Engineer: The site on this WYL domain-containing protein from Chryseolinea mixes greasy side chains with charged and polar groups. How does a small helical binder cover the former without burying the latter unpaired?
The target is: MPLPDYDAGVITKQLYDAAQSKRVCSIQLFKETGSRVVHPYGVCRTKQNKIVIVCWQEYGYSAKSTGPGYRNLMLVECSSVKVLPRPFFVRNDFDPADPLYAEWVFHI
The starting 68-residue minibinder is: NSEDRDFLKIIIVLIEEYLNNLPKKEKVTKSEAKEFVEKLLKQFGSSSKSMFEEALKFFDRIQKRLNQ

A model of the two together, with the target as the first chain:
Amino acid sequence: MPLPDYDAGVITKQLYDAAQSKRVCSIQLFKETGSRVVHPYGVCRTKQNKIVIVCWQEYGYSAKSTGPGYRNLMLVECSSVKVLPRPFFVRNDFDPADPLYAEWVFHI
Amino acid sequence: NSEDRDFLKIIIVLIEEYLNNLPKKEKVTKSEAKEFVEKLLKQFGSSSKSMFEEALKFFDRIQKRLNQ
Repeated sequence: MPLPDYDAGVITKQLYDAAQSKRVCSIQLFKETGSRVVHPYGVCRTKQNKIVIVCWQEYGYSAKSTGPGYRNLMLVECSSVKVLPRPFFVRNDFDPADPLYAEWVFHI
Repeated sequence: NSEDRDFLKIIIVLIEEYLNNLPKKEKVTKSEAKEFVEKLLKQFGSSSKSMFEEALKFFDRIQKRLNQ
């Protein structure tokens, strides 16, 4: 039986590179009708043992229409990432020591 | 180097996610595990033999733990 194509490797590498170089990304989650434009901050394991993309969403799809803000997007729900040629500045209020982030895989 | 440590950490997390999402009772053979790890290393642009061997050790350890 062939192994399934595991795109999470490509996606995670794109996010790692974008976080290191401070580049904006477009993220598509597979059940959403539009993409999200985000500043990737990292990937972490939560206290609920979920693997999430930690990012600041600047624009795009939002079920709550709450405007820009931090998001925890499920890595398993991510269908694609496009790294954009536009830089971002790391926000002063980012707290990687927040207990919500149980174990970082990597962060900015 | 610190980049290699980051990549190994990412690879281990991706192995965990892969194994956690397999149908119950499905066991990955040694050959299949090698293929999976080789694919991940290629996606990260790495040909490190030590990283490959370490990732395989983690793969086996994680699979044994999940099959308990």

Analyst: Its first helix lies along target T12, Y16, I51, V105 and F106, and its second meets the target's N-terminal stretch. Every structure and binding change here is a computational prediction, not an observation.

Engineer: The first step is F7Y+I10W+E17W, all on helix 1.

Analyst: Computed binding goes down sharply. Binder F7 lies against target K13 and Y16, I10 among target T12, Y16, V105 and F106, and E17 on target I51. With the larger replacements, no reliable pose emerges. Crowding is plausible, but no single edit can be blamed.

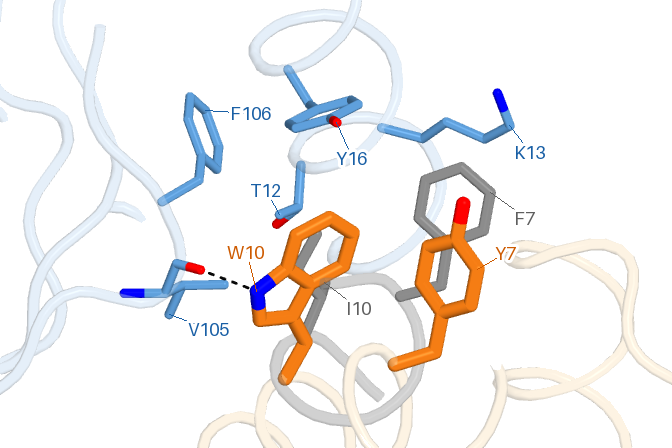
Binder I10W and F7Y by target T12, K13, Y16, V105 and F106, with old side chains gray, new ones orange and target residues blue. The close-ups each come from a single predicted structure, whose polar contacts are dashed; the text follows the consensus of the predictions, so the two can differ.

Engineer: What about I10M+E35K?

Analyst: The modelled interface improves greatly, and this becomes the working design. M10 keeps the same target neighbors as isoleucine, and its flexible, unbranched chain may fit them better. On helix 2, E35 only grazes target L3, and K35 has no lasting contact. Binder K9 even loses its hydrogen bond to the target W104 backbone, so the contacts alone don't explain the gain.

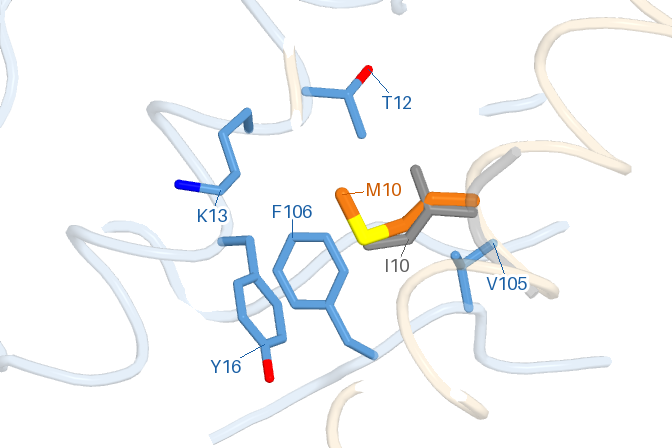
Binder I10M among target T12, K13, Y16, V105 and F106.

Engineer: And L40A+Q43R, on helix 2?

Analyst: The calculation strongly disfavors it, and cannot place the binder with confidence. In the working design, L40 brushes target G9, while Q43 hydrogen-bonds to target D7 and rests on G9 and V10. Arginine may be too long there, or alanine may leave a gap.

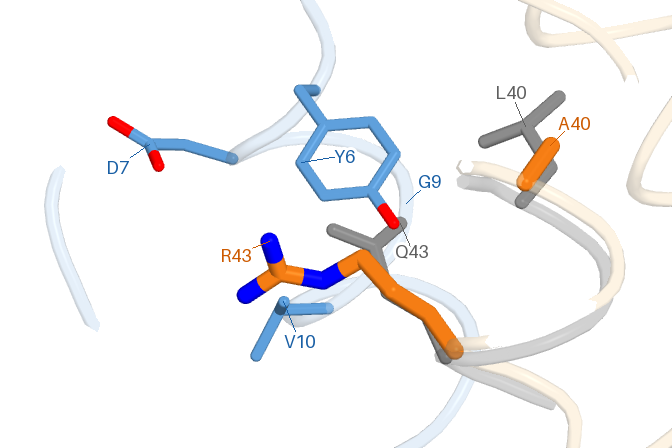
Binder Q43R and L40A near target Y6, D7, G9 and V10.

Engineer: Next comes E17L+F44I.

Analyst: Computed binding goes up, and both edits are carried forward. Binder E17 holds a carboxylate against target I51 and V76, whereas L17 touches both and adds L75. A hydrocarbon probably suits that greasy patch better. I44 keeps target K13 but gives up the phenylalanine's contact with G9, and binder Q43 gains a hydrogen bond to that glycine's backbone.

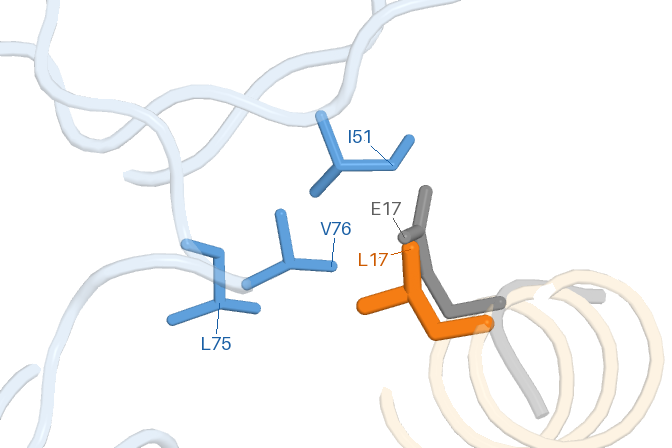
Binder E17L beside target I51, L75 and V76.

Engineer: How does F7Y+K9R+Q43M fare?

Analyst: It is predicted to be very harmful, with no dependable pose. Methionine cannot replace Q43's hydrogen bond to the target G9 backbone. But binder F7, on target K13 and Y16, and K9, on target V105, also change, so the cause stays uncertain.

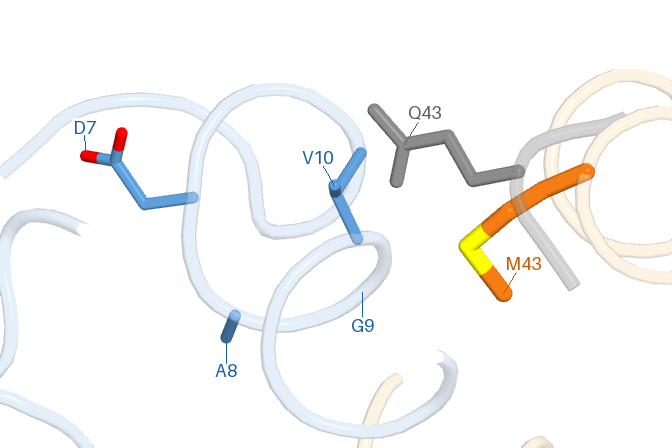
Binder Q43M near target D7, A8, G9 and V10.

Engineer: Then D6I+T29S+F36L?

Analyst: The calculation favors it, making it the new working design. On helix 1, I6 trades aspartate's hydrogen bond to target Y16 for nonpolar contact with Y16 and F106, while binder E3 picks up a hydrogen bond to Y16. F36 has by now lost steady contact, but L36 settles against target L3 and Y6. The backbones of binder L14 and Y18 also gain hydrogen bonds to target Y6. Loop position 29 stays clear of the target, so closer packing by the other edits is the likelier explanation.

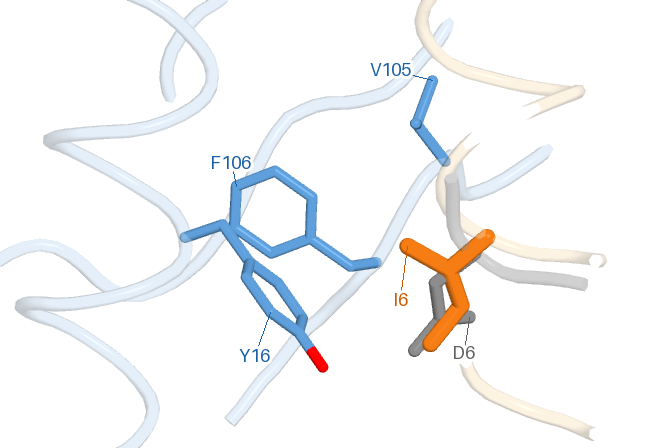
Binder D6I by target Y16, V105 and F106.

Engineer: What does K9L+K35M+Q43V do?

Analyst: The modelled interface deteriorates badly, and the pose becomes uncertain. Binder K9 rests on target V105, and K35 hardly reaches target L3. Q43 now hydrogen-bonds to the backbone of target Y6 and G9, which valine's side chain cannot do. That makes Q43V a suspect, though it isn't isolated.

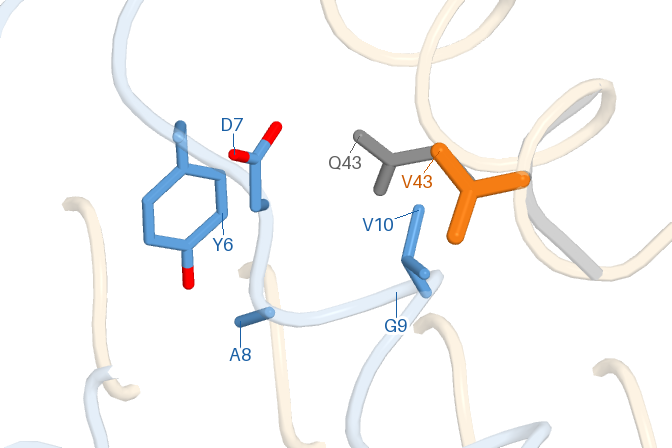
Binder Q43V, laid onto the earlier design's pose, near target Y6, D7, A8, G9 and V10.

Engineer: The next step is N1S+Y18F.

Analyst: It is predicted to be harmless but no help, so the working design stays. Binder position 1 has no stable contact either way. F18 loses target L3 but still touches target Y6. The hydrogen bond to Y6 survives because it uses the binder's backbone, not the tyrosine hydroxyl.

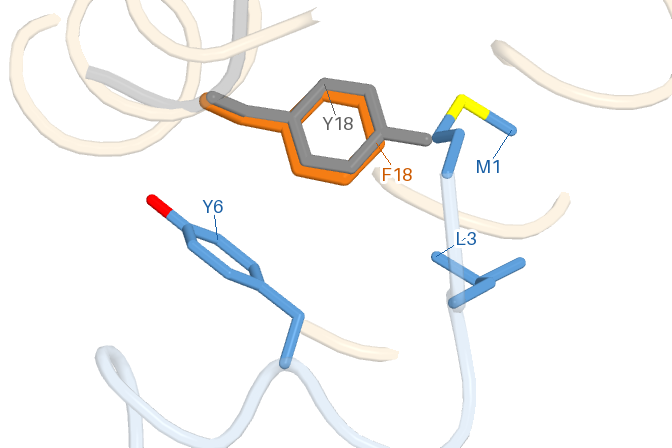
Binder Y18F near target M1, L3 and Y6.

Engineer: And I12M+Y18F+K57A?

Analyst: Computed binding is essentially unchanged, and nothing is kept. Binder positions 12, on helix 1, and 57, on helix 3, don't engage the target. This time F18 retains both target L3 and Y6, again suggesting that the hydroxyl is dispensable.

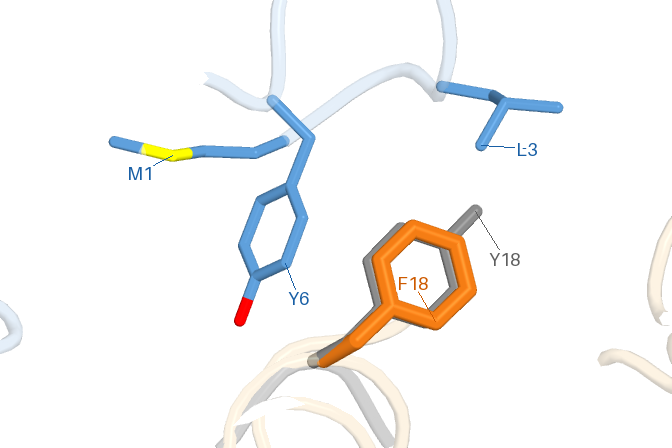
Binder Y18F alongside target M1, L3 and Y6.

Engineer: What about I6K+L36F+R61K?

Analyst: Computed binding drops steeply. Binder K6 still touches target Y16 but loses F106, and F36 lacks leucine's hold on target L3 and Y6. Binder L14 and Y18 lose their backbone hydrogen bonds to target Y6, and Y18 no longer leans on it. Position 61, on helix 3, stays out of contact. This largely undoes the earlier packing gains, supporting aliphatic residues at 6 and 36 without separating their roles.

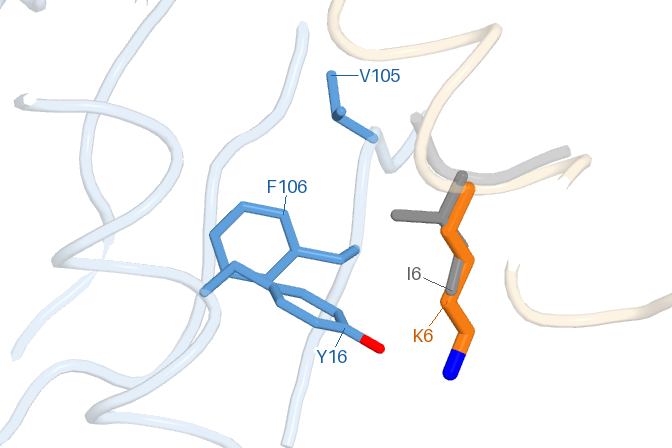
Binder I6K by target Y16, V105 and F106.

Engineer: How about Y18W+L22E?

Analyst: The calculation is about neutral, leaving the working design in place. Binder W18 keeps target Y6, loses L3 and hydrogen-bonds to the target M1 backbone. Loop residue E22 bonds to that backbone too and touches M1, where leucine has no steady contact. Bonds to an exposed chain end may earn little, since water competes for them.

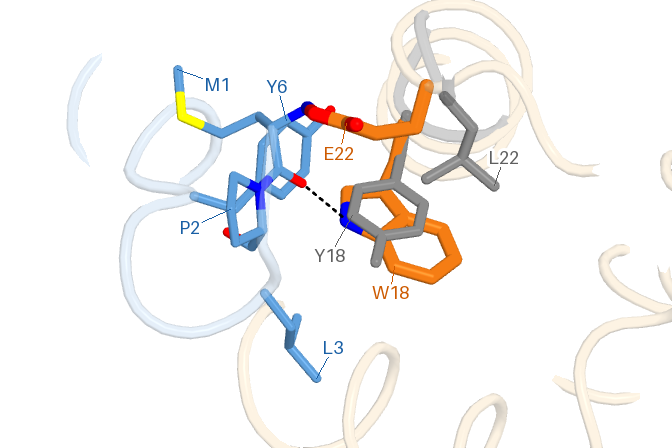
Binder Y18W and L22E near target M1, P2, L3 and Y6.

Engineer: Now L36P+I44K, both on helix 2.

Analyst: This is heavily disfavored by the calculation, with no trustworthy pose. Proline removes the leucine covering target L3 and Y6, and tends to break helices. Lysine puts a positive charge where I44 meets target K13. Either could be responsible.

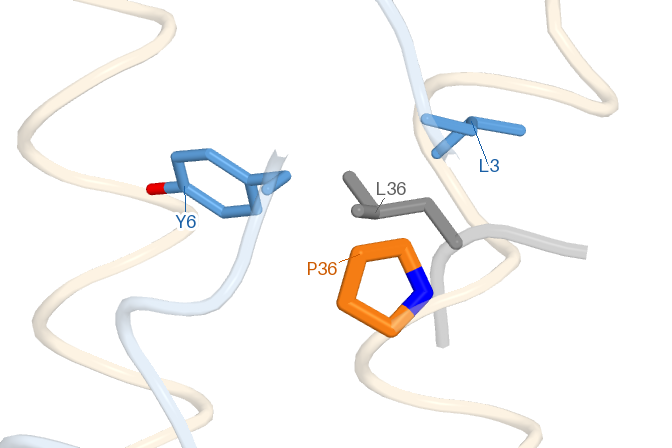
Binder L36P, laid onto the earlier design's pose, beside target L3 and Y6.

Engineer: And M10T+K39R+Q43S?

Analyst: The modelled interface deteriorates severely, and the binder's placement is unresolved. Threonine probably underfills M10's place among target T12, Y16, V105 and F106. On helix 2, K39 hydrogen-bonds to the backbone of target L3 and P4, a geometry arginine may not match. Serine may be too short for Q43's bonds.

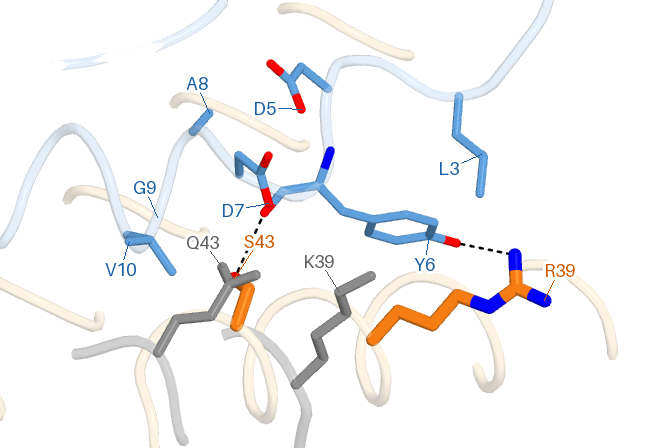
Binder Q43S and K39R along target L3, D5, Y6, D7, A8, G9 and V10.

Engineer: What happens with L14D+K39M+R61K?

Analyst: Computed binding falls a long way. On helix 1, position 14 leaves target A8 and Y6, and the aspartate instead touches target G9 and hydrogen-bonds to T12. M39 loses lysine's backbone bonds and merely skims target P4, while position 61 remains uninvolved. Binder V13 loses target V105, and Y18 loses target Y6. Binder K9 regains its bond to target W104 and M10 reaches target K13, but these apparently cannot offset lost packing and a partly buried charge.

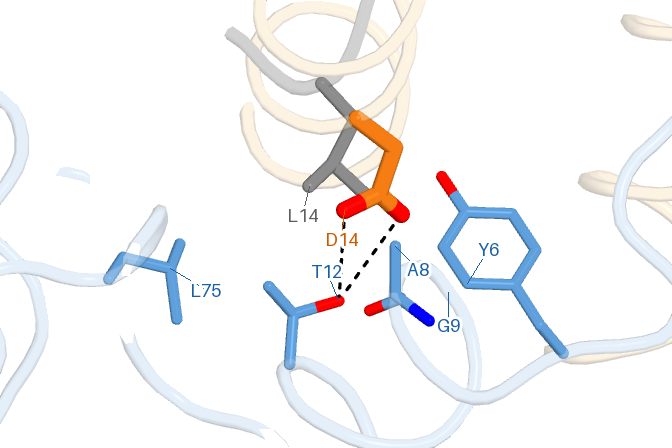
Binder L14D among target Y6, A8, G9, T12 and L75.

Engineer: Then F7L+Y18W?

Analyst: Computed binding holds about level, and neither edit is adopted. Binder L7 keeps target K13 but loses Y16, as does binder E3's hydrogen bond. W18 covers target L3 and Y6 without the backbone bond. Meanwhile binder K9 bonds to the target W104 backbone and I44 reaches target G9, so gains and losses may cancel.

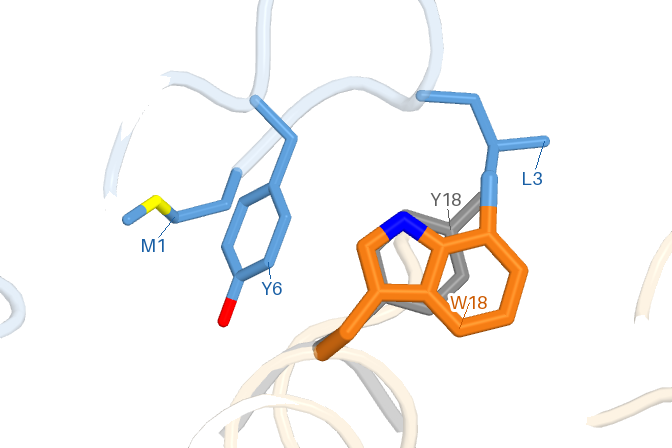
Binder Y18W by target M1, L3 and Y6.

Engineer: What about L22V+Q43K?

Analyst: It is predicted to do great harm, leaving no convincing pose. Binder L22 has no steady target contact, so suspicion falls on replacing Q43, which fits against target D7, G9 and V10. Lysine can donate hydrogen bonds, but its length and charge may not suit that spot.

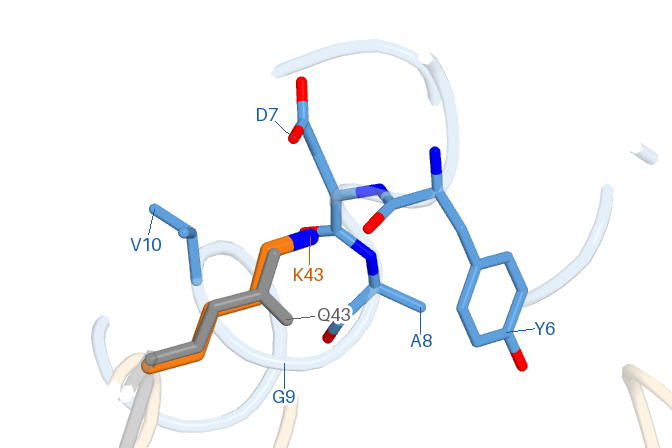
Binder Q43K, laid onto the earlier design's pose, near target Y6, D7, A8, G9 and V10.

Engineer: Which design comes out best overall?

Analyst: The one carrying D6I+M10-forming I10M+E17L+T29S+E35K+F36L+F44I. Its modelled interface is confident, and its predicted binding is far better than the start's.
Its sequence is: NSEDRIFLKMIIVLIELYLNNLPKKEKVSKSEAKKLVEKLLKQIGSSSKSMFEEALKFFDRIQKRLNQ

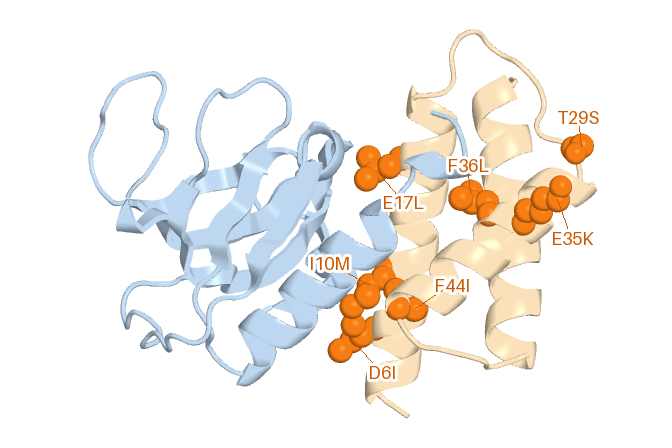
The final complex, with the target pale blue, the binder pale orange and side chains that differ from the start as orange spheres.

Engineer: So what does this target want from a binder?

Analyst: The predictions favor an aliphatic face on helix 1: binder I6 and M10 against target Y16 and F106, V13 on target I51 and V105, L14 on target A8, and L17 on target I51 and L75. Binder E16 forms a salt bridge with target R45 throughout the starting and final models. Position 18 accepts tyrosine, phenylalanine or tryptophan, and position 7 appears to tolerate leucine.

On helix 2, they favor L36 against target L3 and Y6, nonpolar I44 beside target K13, and K39 and Q43 hydrogen-bonding to the target's backbone. Every variant replacing Q43 fares much worse in the calculation, though always alongside other edits. With the same caveat, the predictions argue against charge at binder 6, 14 or 44, tryptophan or threonine at 10, replacing K39, and phenylalanine or proline at 36.